User: The target is an archaeal core-binding (CB) domain-containing protein.

Target sequence: MAEEERKPFVEKCEAILDEFYDYLVDEKSLSERTANSHYQVIHIFNEFLARQTDVGDYSEVTKGIANTYFKQWYRRKVWGGPNIDRISITLKKFFLFLKEKKGIHNKKVLEE

Starting binder: SSSSSGRTREAREEDRRLAQEEKQEAKSMEDYEIFKSFLDELIRFYEERKGSLSEKSQKRIEKMLKDMERRAERMLKRLKAQ

Here is the predicted structure of the unmutated complex.
């Protein structure tokens, strides 16, 4: 898949990510520092989806993509050993936000 | 609560845990090189598409990248001091 074909998908995802940041600070009362940490994880997740998958919408993300494939890729790419617990926490918060505020449903990712 | 001083116990505990995790540093030059390589990749991807992103997204991503660059610099200084 050509990288230029993924730009509209990335643009859409980053706009949603900005809404997620505001939600974390304004509704969940997280500090900006903690919201920035979640923002960073989801920004990296968006890049992973755009470059490593053919996903066109968050509703298409499978449990395997989010919980296995992304975490394995993240561990190889992002600093001094991955914090797997933080990634899981962020992804859960994000997909709950997608359900509650954007009407984007993905029960598969939210299941234990 | 509508103010930052009225944050829940859970929110405050999450902030504290994150602050503790952020104190961790790269343990070897290999860890630093992996991080730096990925950071350079993120910067390149951002530069290729920043014109299609909103001003809000640009500001937040640039802040994130700058923060990561400062962390990379601290990692390198600490490793060289060993």
């Amino acid at each position: 898949m050509a990288e230029e074909e993924r730009k509209p998908f990335v643009e859409k995802c980053e706009a949603i990510l900005d809404e997620f940041y505001d939600y974390l600070v304004d509704e969940k009362s997280l500090s900006e520092r903690t919201a920035n940490s979640h923002y960073q994880v989801i920004h990296i997740f968006n890049e992973f989806l755009a470059r490593q998958t053919d996903v066109g919408d968050y509703s298409e993300v499978t449990k395997g993509i989010a919980n296995t494939y992304f975490k394995q890729w993240y561990r190889r790419k992002v600093w001094g050993g991955p914090n797997i617990d933080r990634i899981s926490i962020t992804l859960k918060k994000f997909f709950l936000f997608l359900k509650e505020k954007k009407g984007i449903h993905n029960k598969k990712v939210l299941e234990e | 609560s509508s103010s930052s001083s009225g944050r829940t116990r859970e929110a405050r505990e999450e902030d504290r845990r994150l602050a503790q995790e952020e104190k961790q540093e790269a343990k070897s030059m290999e860890d630093y090189e992996i991080f730096k390589s990925f950071l350079d990749e993120l910067i390149r991807f951002y530069e290729e598409r920043k014109g299609s992103l909103s001003e809000k997204s640009q500001k937040r991503i640039e802040k994130m990248l700058k923060d990561m660059e400062r962390r990379a610099e601290r990692m390198l200084k600490r490793l060289k001091a060993q």

All structures and binding changes here come from a computational model, not from measurement.

Is the binder's I61K mutant a predicted upgrade or downgrade?

Expert: A large predicted upgrade, and it becomes the current lead. In helix 3, I61 packs against target Y39 and H43. Lysine keeps that packing, hydrogen-bonds to both and forms a salt bridge with target E14. These polar contacts may help, though contacts also change elsewhere.

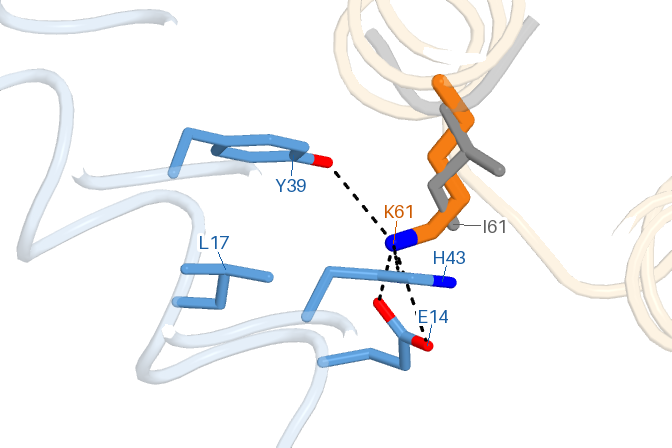
I61K beside target E14, Y39 and H43, with the old side chain gray, the new one orange and target residues blue. Dashes in these pictures mark polar contacts in a single prediction; the description keeps to bonds found in a majority of the models.

User: In the model, does K61Y tighten or loosen the complex?

Expert: It loosens the modelled complex greatly, so K61 stays. Tyrosine still packs against and hydrogen-bonds to target H43, but loses target E14 and Y39. The rigid ring probably fits this site poorly.

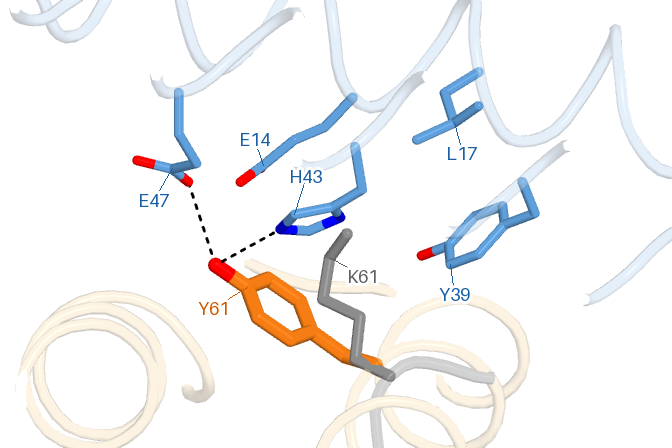
K61Y with target E14, Y39, H43 and E47.

User: How does F35Y change predicted binding?

Expert: It leaves predicted binding about as is, and F35 stays. This helix 2 phenylalanine lies against target V78 and W79. Tyrosine keeps only W79, and its hydroxyl finds no partner on the target.

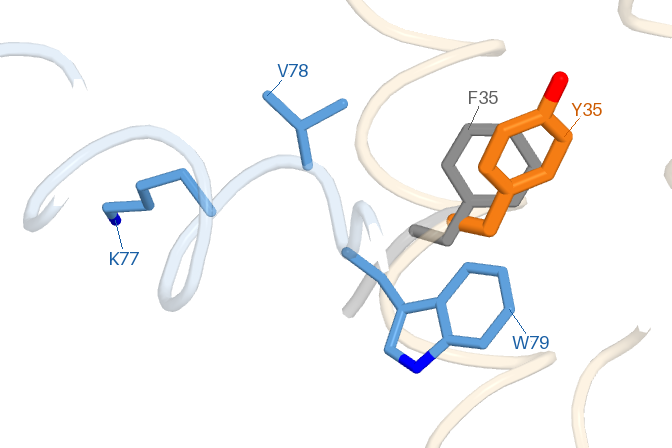
F35Y with target K77, V78 and W79.

User: What is the verdict on K23Y with Q24R?

Expert: Favourable: predicted binding rises, and this mutant becomes the current lead. Both positions lie in the loop after helix 1. K23 touches target G80, whereas tyrosine covers G80, G81 and P82. Arginine retains glutamine's contacts, including hydrogen bonds to the backbone of target R75 and V78. It adds packing on target P82 and N83 and a backbone-to-backbone hydrogen bond with G81. Broader coverage of this target loop probably helps, but neither substitution can take the credit alone.

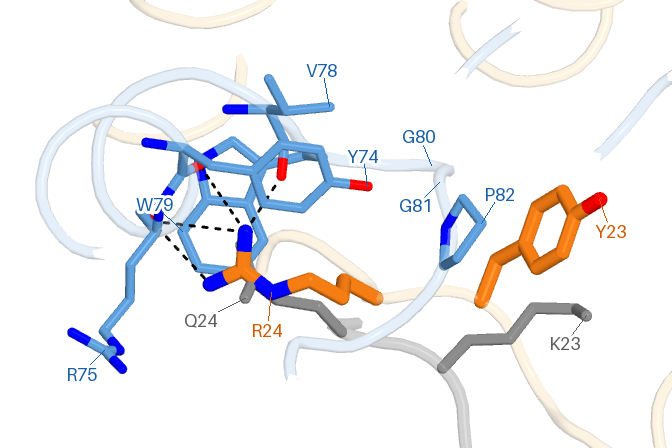
K23Y and Q24R with target R75, V78, W79, G80, G81 and P82.

User: Is D31L with M75Q expected to keep, gain or lose binding?

Expert: It is expected to lose binding, so neither is kept. Positions 31 in helix 2 and 75 in helix 3 touch target W79 before and after. However, the binder shifts, and helix 1 loses packing on target S29, L30 and T34. Which substitution causes this is unclear.

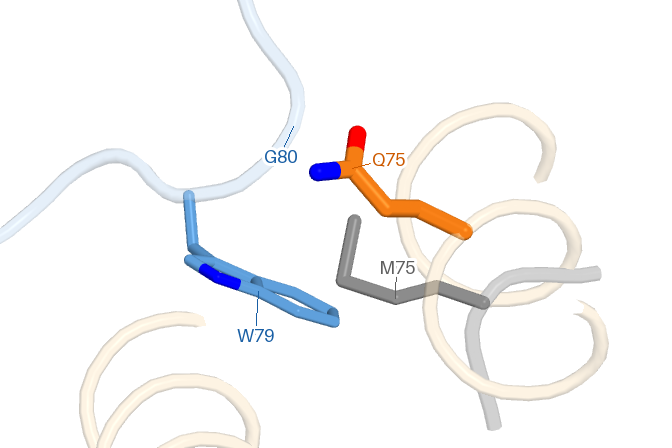
M75Q with target W79 and G80.

User: Is K61T an upgrade or a downgrade?

Expert: Neither: it is a predicted sideways move, and K61 stays. Threonine retains only a hydrogen bond to target Y39. Lysine's salt bridge therefore seems dispensable, perhaps because binder R49 now pairs with target E14.

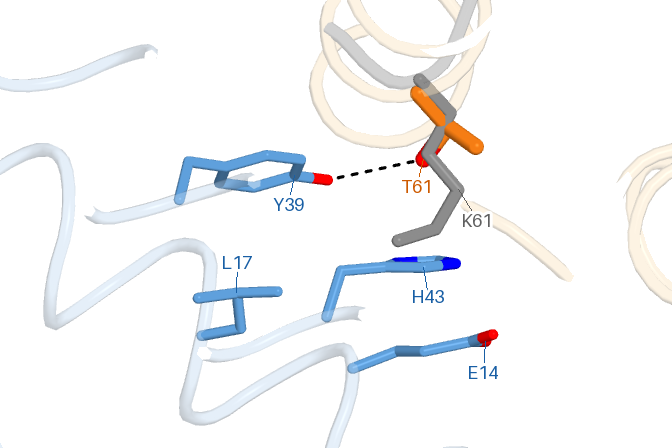
K61T with target E14, Y39 and H43.

User: Does R7K with R24W tighten or loosen the modelled complex?

Expert: It loosens the modelled complex, and the current lead stands. In the N-terminal loop, lysine loses R7's contact with target S29. Tryptophan keeps much of R24's packing but loses target P82 and the hydrogen bonds to the R75 and V78 backbone. Either substitution could be responsible.

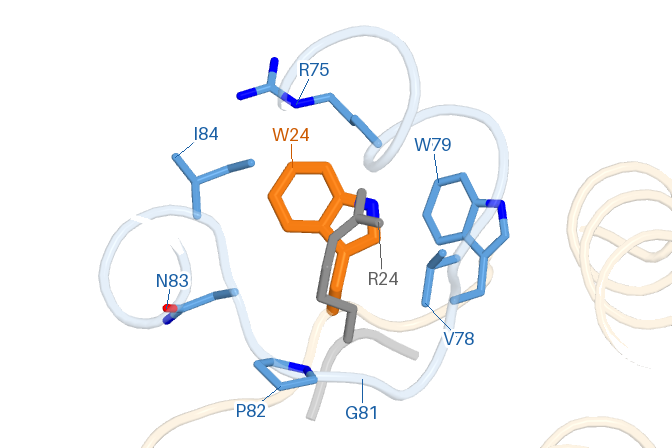
R24W with target R75, V78, W79, P82 and N83.

User: What do R7F and S57D together do to binding?

Expert: They erode predicted binding and are dropped. F7 has no steady hold on the target, whereas R7 touches S29. In helix 3, S57 hydrogen-bonds to target D18. Aspartate bonds to target Y39 instead, but puts negative charge beside target E14 and D18. Repulsion plausibly contributes.

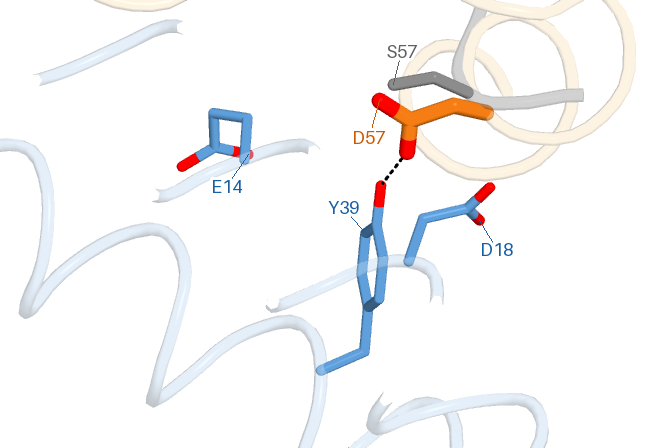
S57D with target E14, D18 and Y39.

User: What verdict do R7M and F35K get as a pair?

Expert: Unfavourable: predicted binding falls, so the current lead stays. M7 only grazes target S29, and neighbouring helix 1 contacts with target S29 and S31 disappear. K35 keeps F35's partners and adds others, including hydrogen bonds to the backbone of target R75 and R76. Placing positive charge in this basic stretch may be costly, but the substitutions' effects cannot be separated.

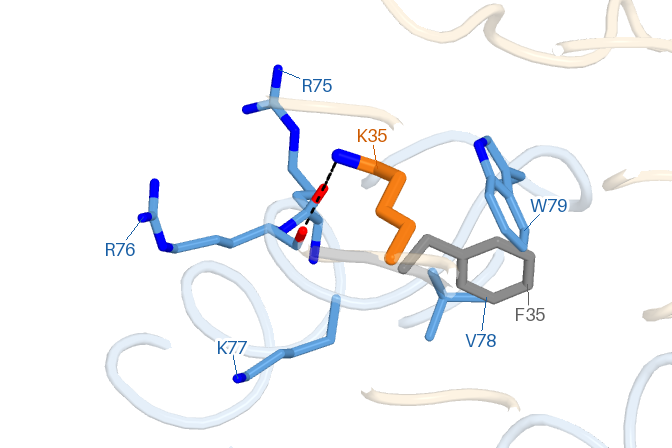
F35K with target R75, R76, K77, V78 and W79.

User: Should E48Y keep, gain or lose binding?

Expert: It is predicted to keep it, and E48 stays. In helix 2, tyrosine replaces a like-charge encounter with target E3 by packing against it. That repulsion apparently costs little.

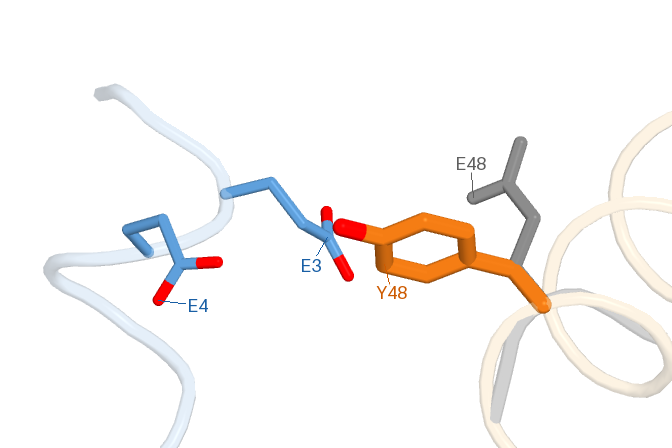
E48Y with target E3 and E4.

User: Does R71A count as an upgrade or a downgrade?

Expert: Neither in the predictions, so it is not adopted. From helix 3, R71 hydrogen-bonds to target Q40 and the G80 backbone. Alanine merely touches G80, suggesting those bonds add little.

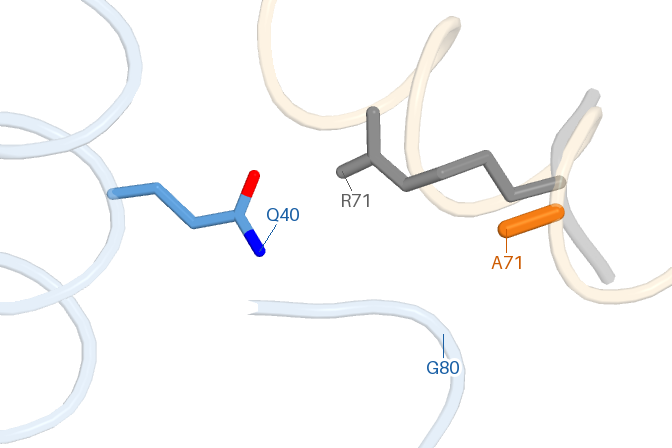
R71A with target Q40 and G80.

User: Does Y23F make the complex tighter or looser?

Expert: The modelled complex is about as tight, and Y23 stays. Phenylalanine loses target P82 but still covers G80 and G81, so the hydroxyl looks unnecessary.

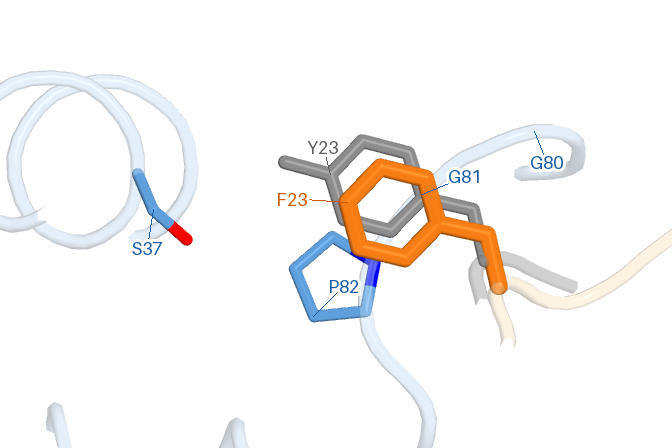
Y23F with target G80, G81 and P82.

User: How does R49I with R60L affect binding?

Expert: The pair weakens predicted binding and is set aside. In helix 2, I49 keeps target V10 but loses R49's salt bridge to target E47. In helix 3, L60 keeps target Y21 and Y39 but loses R60's salt bridges to target D18 and D22. Packing alone apparently cannot replace this charge pairing, though binder R24 also loses contacts.

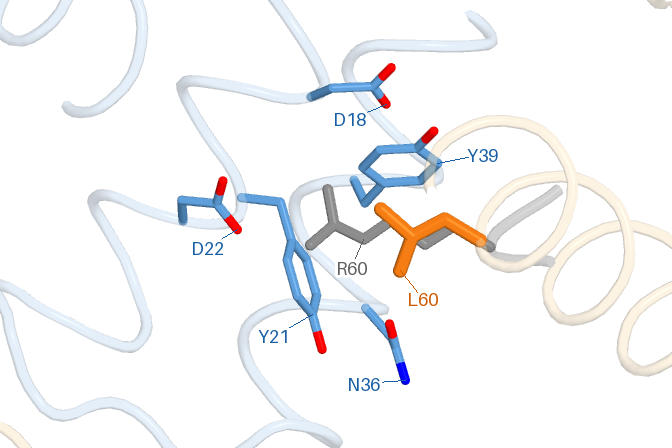
R60L with target D18, Y21, D22 and Y39.

User: What is the verdict on A19Q?

Expert: Neutral: predicted binding is flat, and A19 stays. From helix 1, alanine just brushes target R33, while glutamine packs against it. Binder D15 meanwhile loses its hydrogen bond to the target S31 backbone, perhaps offsetting any gain.

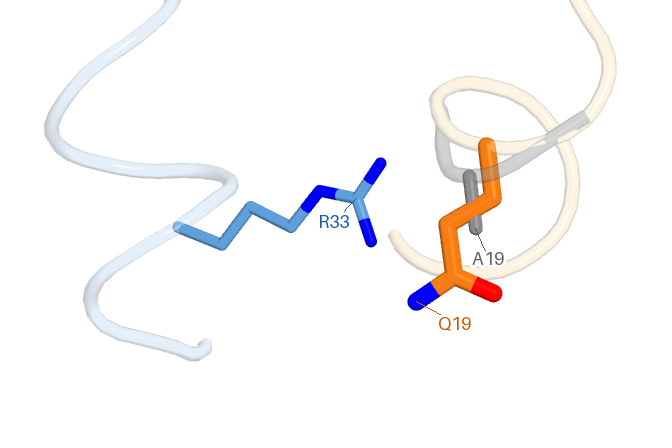
A19Q with target R33.

User: Is R71I likely to keep, gain or lose binding?

Expert: It is expected to keep it, leaving the current lead unchanged. Like alanine, isoleucine trades arginine's hydrogen bonds for contact with target G80, so this position seems tolerant.

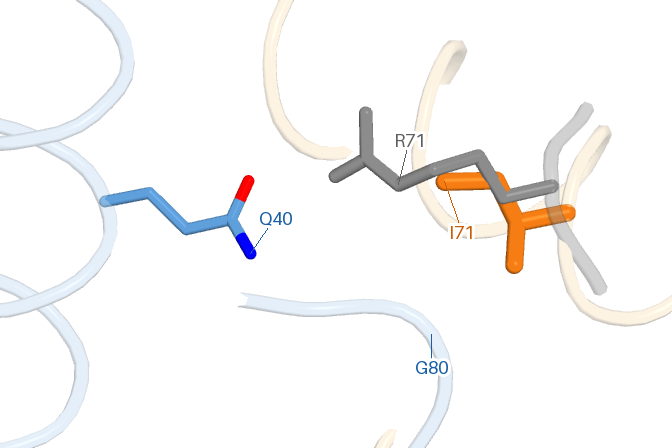
R71I with target Q40 and G80.

User: Is L53V with K61V an upgrade or a downgrade?

Expert: A predicted sideways move, so neither is kept. In the loop before helix 3, V53 loses leucine's contact with target E14. V61 packs on target Y39 and H43 without lysine's polar bonds. The starting isoleucine does likewise, so these contacts do not fully explain the large predicted gain from I61K.

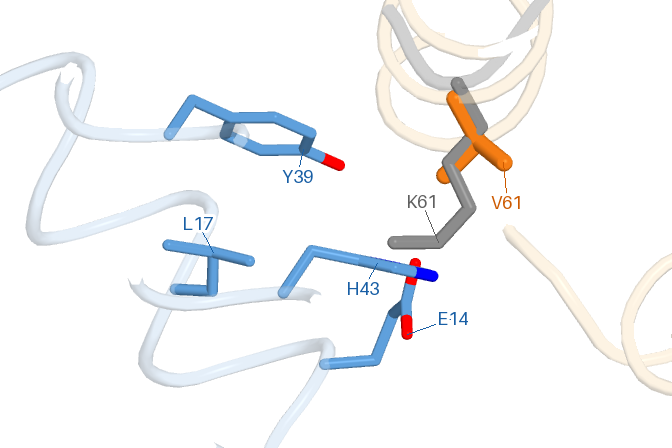
K61V with target E14, Y39 and H43.

User: Does L42Y with R49A tighten or loosen the complex?

Expert: It loosens the modelled complex sharply, and both are dropped. In helix 2, L42 touches target E47. Tyrosine adds target I44 and H43, hydrogen-bonding to H43 while binder K61 loses its own bond there. A49 gives up R49's packing on target V10 and salt bridge to E47. Crowding around H43, the lost arginine or both could be to blame.

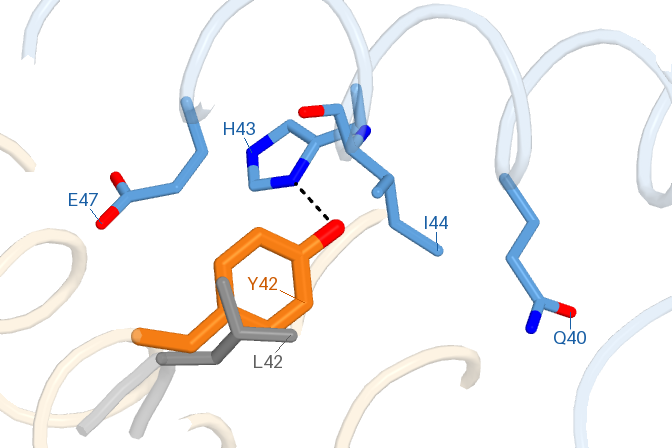
L42Y with target H43, I44 and E47.

User: Which design is best overall, and what does this target want?

Expert: The best carries I61K, K23Y and Q24R. It is predicted to bind far better than the start, with a confidently modelled interface.

Final binder: SSSSSGRTREAREEDRRLAQEEYREAKSMEDYEIFKSFLDELIRFYEERKGSLSEKSQKRKEKMLKDMERRAERMLKRLKAQ

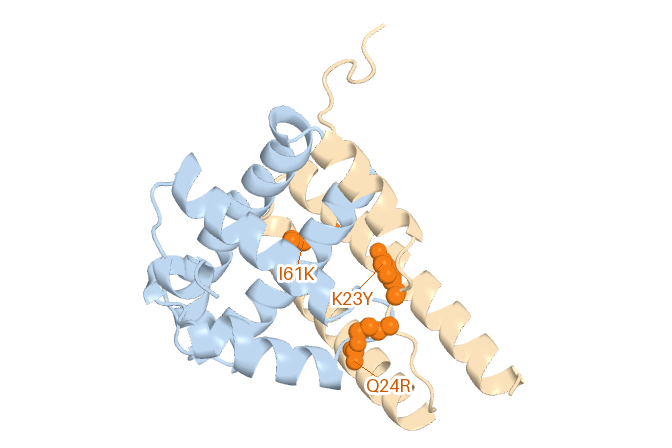
The final complex, with the target pale blue, the binder pale orange and side chains that differ from the start as orange spheres.

The predictions favour lysine at binder position 61, beside target E14, Y39 and H43. Threonine also serves, as does valine alongside L53V, but tyrosine fares badly. They favour an aromatic ring at binder 23 together with arginine at 24, covering the target's W79 to N83 loop, and accept phenylalanine or tyrosine at binder 35 against target W79.

Evidence from paired substitutions is less certain, but supports keeping binder R49 and R60 opposite the acidic target residues E47, D18 and D22. It also supports retaining binder R7, L42, and D31 with M75. Binder positions 19, 48 and 71 tolerate the changes tried, without predicted gain. The predictions argue against negative charge at binder 57, stripping charge from both 49 and 60, and bulky rings near target H43.